An arginine at the end of a short helical turn marks this site on an allophanate hydrolase C-terminal domain-containing protein. It forms hydrogen bonds with the backbone of two loops of the starting nanobody, which also covers a glycine-proline loop and a hydrophobic patch. All structures and binding effects described here are computed, and none has been measured.

Target sequence: MSHDTVLMFVNGQAMSGGPLNDALASARFVGPVRTAPGYRFFSFGDVFPGLAPVRDGGWSVPGEVYEVTYAELRDKLLPREPAELELSVIELEDGRGALSMVCRSYPGSGGQAREITAPGGWREHLGEPAGSR

Starting nanobody: QVQLVESGGGLVQAGGSLRLSCAASGRTSSIFIFAWFRQAPGKEREFVAAVIYRGRTKYADSVKGRFTISRDNAKNTVFLQMNSLKPEDTAVYYCAALEKATIDFSAETFDYWGQGTQVTVSS

The predicted pose of the binder on its target:
Amino acid sequence: MSHDTVLMFVNGQAMSGGPLNDALASARFVGPVRTAPGYRFFSFGDVFPGLAPVRDGGWSVPGEVYEVTYAELRDKLLPREPAELELSVIELEDGRGALSMVCRSYPGSGGQAREITAPGGWREHLGEPAGSR
Amino acid sequence: QVQLVESGGGLVQAGGSLRLSCAASGRTSSIFIFAWFRQAPGKEREFVAAVIYRGRTKYADSVKGRFTISRDNAKNTVFLQMNSLKPEDTAVYYCAALEKATIDFSAETFDYWGQGTQVTVSS
């Protein structure tokens, strides 16, 4: 049984107050944070978002960090994540590394995704009130 | 682990209205998407409408403006209000549910299904 923990960054439907946050019910909430400024952010039909790492033209996307076990990831979170995203390693603005769901492939023109430009990230993009950040 | 039971189907004249209900039981708190699908004889099961977290909705183009999906969390019930019904709306209507996030509203994506309720729209 794994009891090791890792940092997991979430910035979409799994954030506090979101519909997938129950997958993190056993995880320790570490706090709100932003990514390093190397990411762009995309909405998939306004159902879920995805990060995309870029060499330039990126920004610091807001989200939340949780401390999770590998078992929680395997059994509770990852089975509910969409096929368009994959588990990867990202950099946070404070220099820490974290696991996060990123776009499996860069959303190009003519794709099913639209770029999110709202500085407050997913919640602002949907017009939702500020959550428990 | 989730059971879905549809009701409210029947015979209605064109231009009329009908309200379908889907009673959900079991582990319903983990459901991310509730949806209605329909299947006419000789056709594939097709997406009609979905209600996603916090009441956000999606509709097939053929029903936009005529059908409204809604969810009553207190009753664990999903509704489909069907107005301005046409003979081509005649089908078996199915309630479906999914715990996973997706933008793929094809029938094979959904894990939980009801047994269906018949809607017949006569001229």

Residues are numbered sequentially along each chain, not by an antibody scheme. The arginine is target R80, held by binder S30 in CDR1 and by E99 and A101 in CDR3. Binder F32 and Y53 meet the loop at target P19, while binder I103 lies on the patch formed by target F44, V47 and F48.

With Y53→W and R56→T in CDR2, the modelled interaction gets stronger. The tryptophan gives up target E128 but spreads over G17, G18 and P19, where glycine leaves the backbone open to a flat ring. The threonine trades a hydrogen bond and packing at target L126 for contact with D46. Either mutation could be responsible, and the double mutant becomes the incumbent, the design on which further mutations are made.

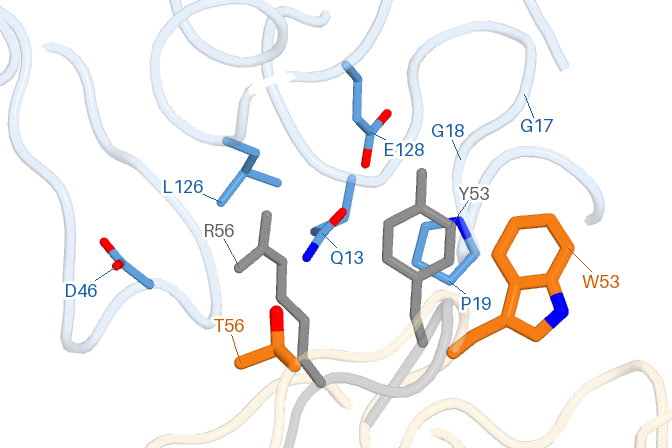
Y53→W and R56→T near target G17, G18, P19, D46 and L126, with old side chains gray, new ones orange and target residues blue. Here and below, any dashes link polar atoms that lie close in one sampled model; the text goes by what most predictions agree on, which may be fewer bonds.

Combining T56→R, K58→Y and A101→F puts the mutant far behind in the prediction. No reliable pose emerges, so its contacts cannot be read. In the incumbent, A101 rests on target P82 while pairing backbones with R80, and a phenyl ring may not fit there, though that mutation is not isolated.

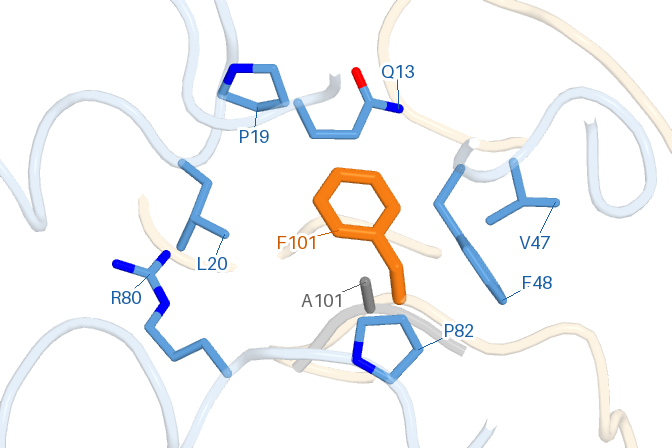
A101→F with target F48, R80 and P82.

Predicted affinity falls sharply with W53→I and K100→N. The asparagine still lies against target R80, but the isoleucine reaches only P19, leaving both glycines. Loss of the broad ring is the likelier cause, and a new contact between binder R54 and target P19 does not compensate.

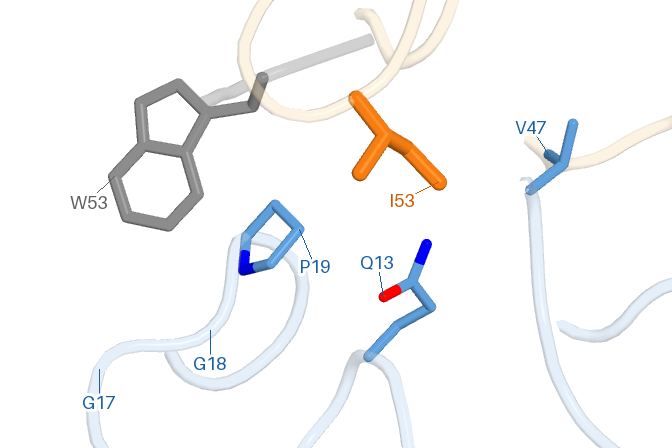
W53→I beside target G17, G18 and P19.

The mutant carrying I52→L and I103→V is much less likely to bind, by the model. Leucine keeps the contact with target V47. Valine stays on the hydrophobic patch but no longer reaches target E84 or Q112. Shorter reach at 103 or altered branching at 52 could explain the cost.

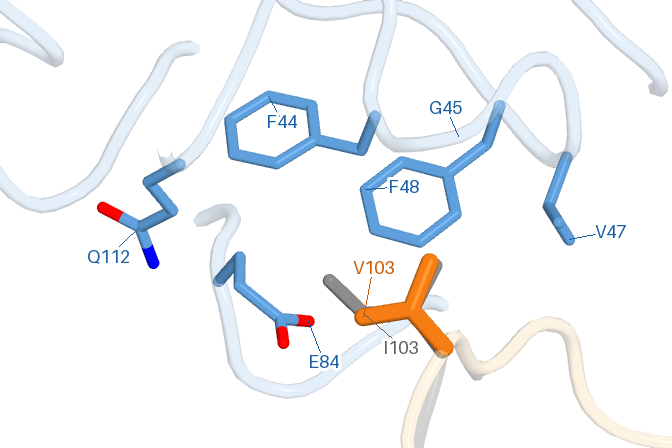
I103→V with target F44, V47, F48, E84 and Q112.

S30→R, T56→A and I103→G together weaken the modelled interaction. The new arginine forms a salt bridge with target D22 but sits near the like charge of R80, and the alanine lets go of target D46. Glycine bonds to target E84 through its backbone, yet has no side chain to cover the patch. That loss plausibly outweighs new packing there by binder A101 and F105.

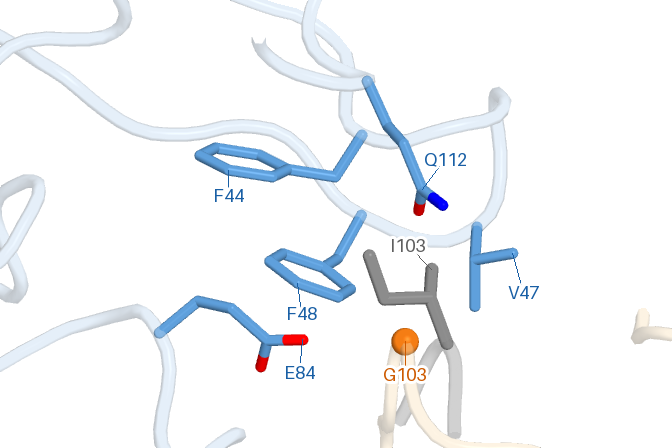
I103→G with target F44, V47, F48 and E84.

On its own, F105→I in CDR3 lowers predicted affinity steeply. The phenylalanine only grazes target V47, and the isoleucine makes no lasting contact. Since binder A101 also loses target P82, the ring may serve to support the shape of its own loop.

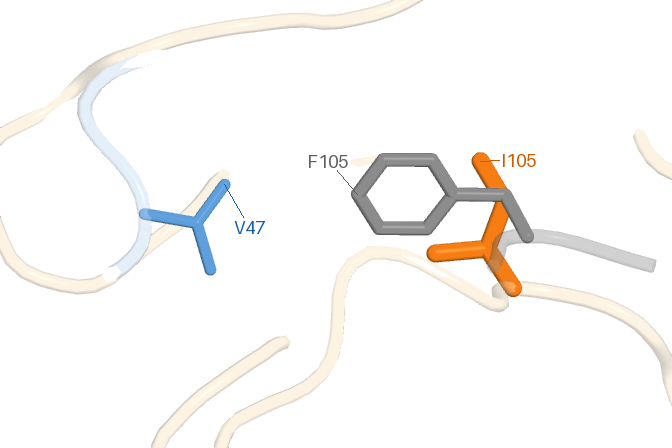
F105→I near target V47.

I103→L comes out ahead in the prediction and joins the incumbent. Leucine retains target F44, V47, F48 and E84 while dropping Q112, so added contacts do not explain the gain. The two side chains are isomers, which suggests that branching farther from the backbone fits this patch better.

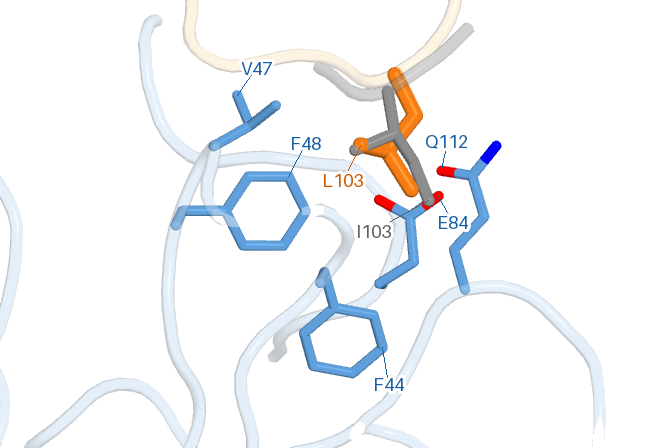
I103→L against target F44, V47 and F48.

With K58→Y and A107→P, the modelled interaction gets much weaker. The tyrosine preserves the hydrogen bond to the backbone of target G45 and adds packing on V47, while binder T56 loses target D46. Position 107 has no steady contact in either form. Proline might distort CDR3, but the two effects cannot be separated.

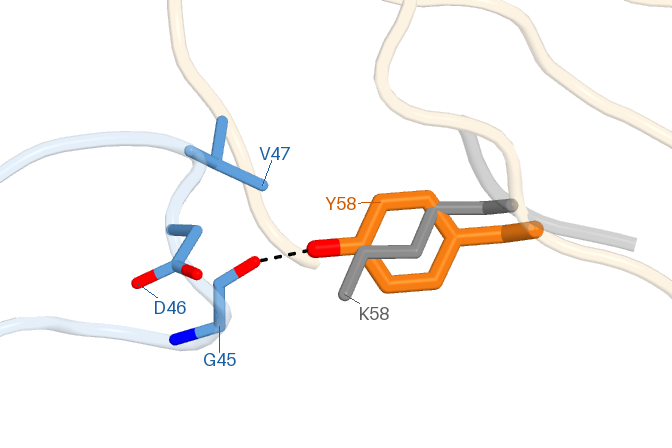
K58→Y beside target G45, D46 and V47.

Pairing E99→I with F105→L makes binding less likely, by the model. Position 99 keeps its backbone bond to target R80, position 105 stays off the target, and binder S30 gains a hydrogen bond to target D22. These contacts do not explain the decline, although the ring at 105 has again been removed.

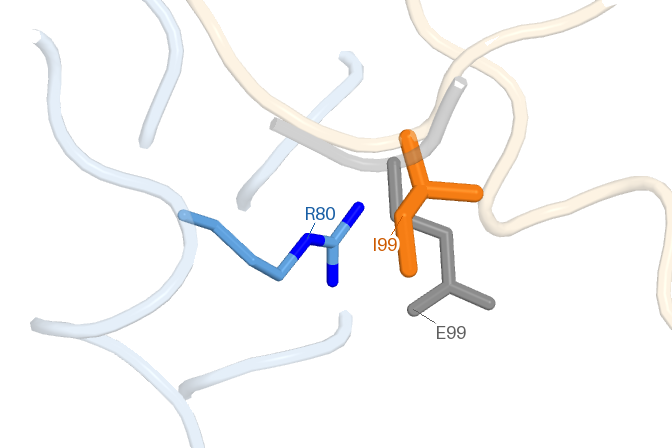
E99→I next to target R80.

Predicted affinity rises with I31→V, F32→V and E99→I, and all three pass into the incumbent. Position 31 still only brushes target P19, and the backbone at 99 still holds R80. V32 keeps target P19 but leaves Q13, L20 and V47. Meanwhile binder S30 bonds to target D22, and binder A101 settles on target F48. A smaller residue at 32 may let its neighbours seat better, but no single mutation can be credited.

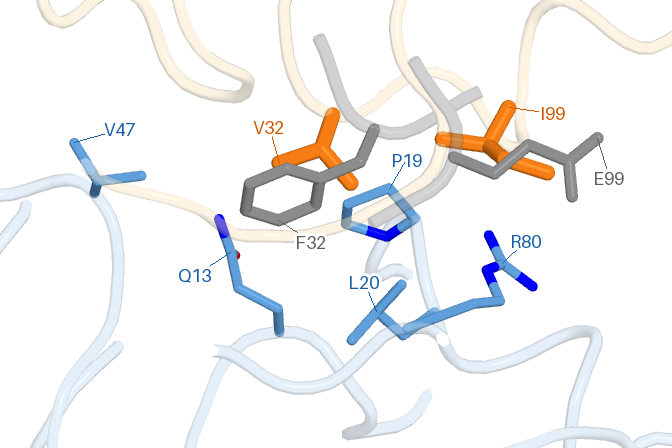
F32→V and E99→I with target Q13, P19, L20, V47 and R80.

The single mutation I52→D lands far behind in the prediction. Contact with target V47 disappears and the pose shifts, separating binder V32 from target P19 and binder W53 from target G18. The bond to the backbone of target D46 passes from binder T56 to R54. A carboxylate is probably too costly to strip of water beside a valine.

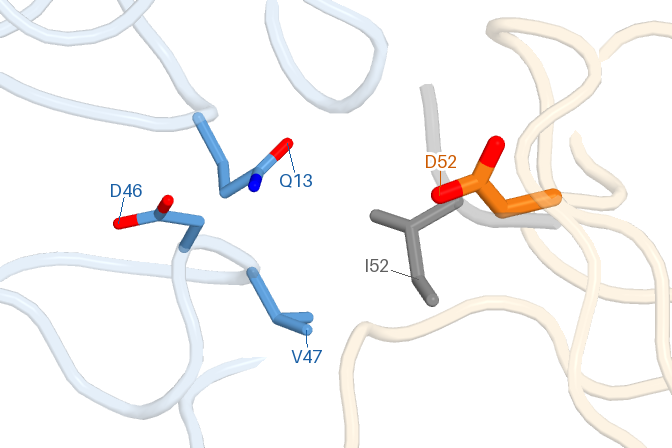
I52→D near target Q13, D46 and V47.

L103→F greatly weakens the modelled interaction. The ring keeps target F44 and F48 and reaches G45 and Q112, but abandons V47 and E84. Binder T56 also loses its bond to target D46. Hydrophobicity alone seems insufficient here, since a large, rigid ring sits differently from leucine.

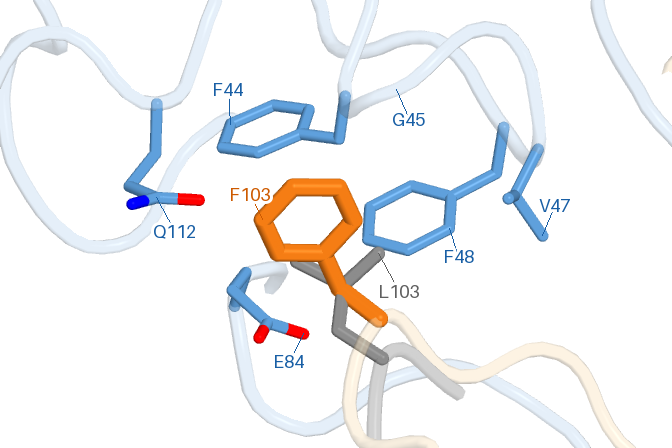
L103→F among target F44, G45, V47, F48 and Q112.

With S29→W and S30→Y in CDR1, predicted affinity drops a long way. The tryptophan merely skims target P19 and D22. The tyrosine keeps the backbone bond to target R80, but replaces serine's hydrogen bond to D22 with packing, probably a poor exchange against a carboxylate. Elsewhere, binder W53 gains a bond to the backbone of target G17, and binder A101 loses target F48.

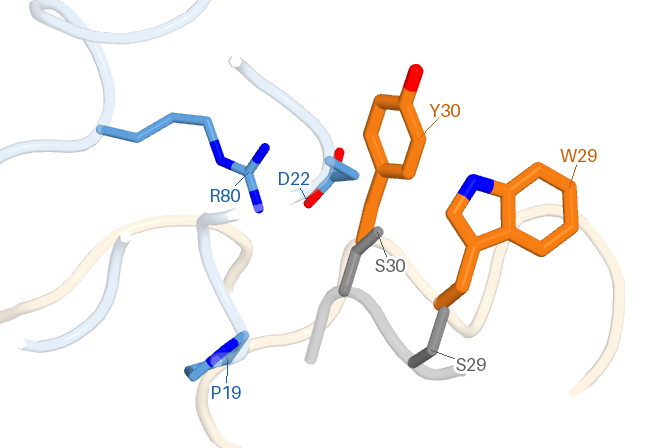
S29→W and S30→Y with target P19, D22 and R80.

The mutant bearing V32→F, I52→M and W53→K is far less likely to bind, by the model. Phenylalanine regains target Q13 and methionine stays on V47. Lysine bonds to the backbone of target P19, but uncovers the glycines and brings positive charge near R80. The pose shifts, and hydrogen bonds to target D22 and D46 vanish. Losing the tryptophan is one plausible cause among the three.

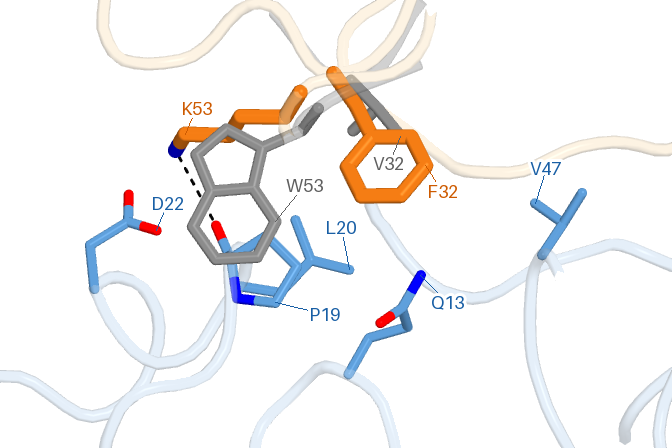
W53→K and V32→F near target Q13, P19 and L20, with the old binder laid onto the new pose.

R54→G with K58→Y strengthens the modelled interaction, and this mutant becomes the incumbent. Glycine all but relinquishes target L126, while tyrosine maintains the bond to the backbone of G45. Binder T56 loses its hydrogen bond to target D46, and binder L103 leaves target E84, so the contacts offer no clear explanation. Greater backbone freedom or less positive charge in CDR2 may help. The tolerance of Y58 here casts suspicion on the proline that accompanied it earlier.

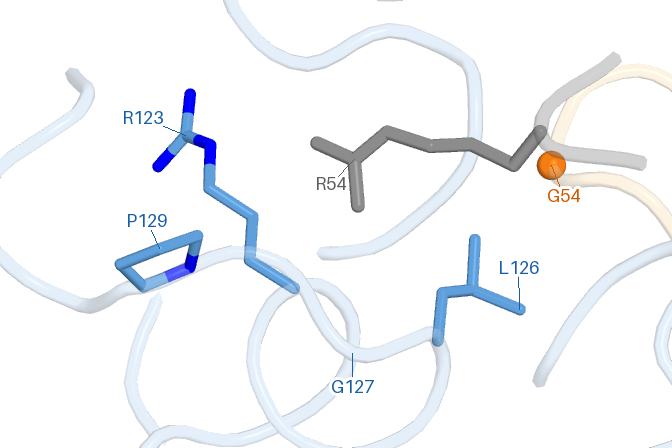
R54→G beside target R123, L126, G127 and P129.

R27→Y, I52→Y and T102→F come out far behind in the prediction. Position 27 loses a salt bridge to target D22. Y52 extends beyond target V47 to D46 and L126, and F102 finds target E81 and P82. Yet binder S30 loses target D22 and binder V32 loses target L20, suggesting that the added packing cannot repay a loosened CDR1.

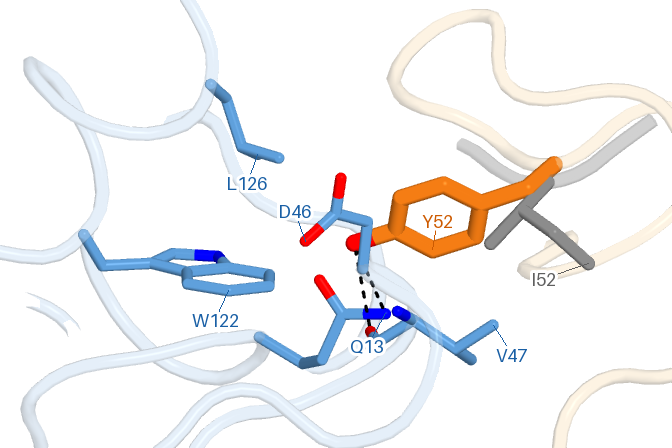
I52→Y with target D46, V47, W122 and L126.

The best design overall therefore carries I31→V, F32→V, Y53→W, R54→G, R56→T, K58→Y, E99→I and I103→L. It stands far ahead of the starting nanobody in the prediction, with a confidently modelled interface.

Its sequence: QVQLVESGGGLVQAGGSLRLSCAASGRTSSVVIFAWFRQAPGKEREFVAAVIWGGTTYYADSVKGRFTISRDNAKNTVFLQMNSLKPEDTAVYYCAALIKATLDFSAETFDYWGQGTQVTVSS

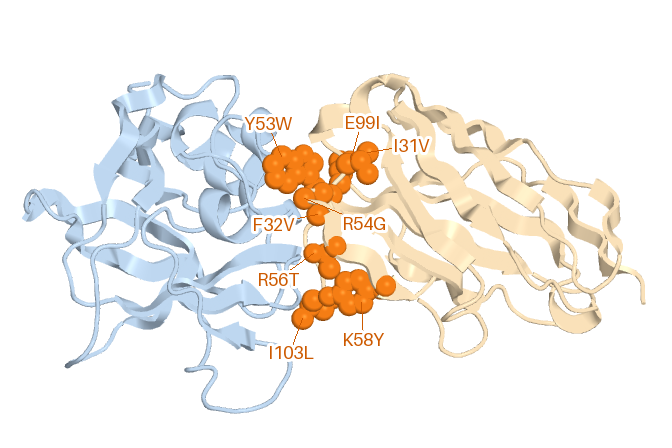
The final complex, with the target pale blue, the binder pale orange and the side chains that differ from the start as orange spheres.

Against this target, the predictions favor medium-sized aliphatic side chains on the hydrophobic patch: leucine at binder 103 over target F44, V47 and F48, and isoleucine at binder 52 beside V47. They also favor a broad aromatic ring at binder 53 across target G17 to P19. Target R80 is held by the binder's backbone at 30, 99 and 101, while target D22 has polar partners in binder R27 and S30. Valine at 32, glycine at 54, threonine at 56 and tyrosine at 58 suit the binder, though each is supported only in combination.

The clearest things to avoid are a carboxylate at binder 52, a phenyl ring at 103 and replacement of F105, despite its scant contact with the target. Combined mutants also argue, less directly, against shrinking 103, removing the ring at 53 or adding bulk at 30, 52 and 101.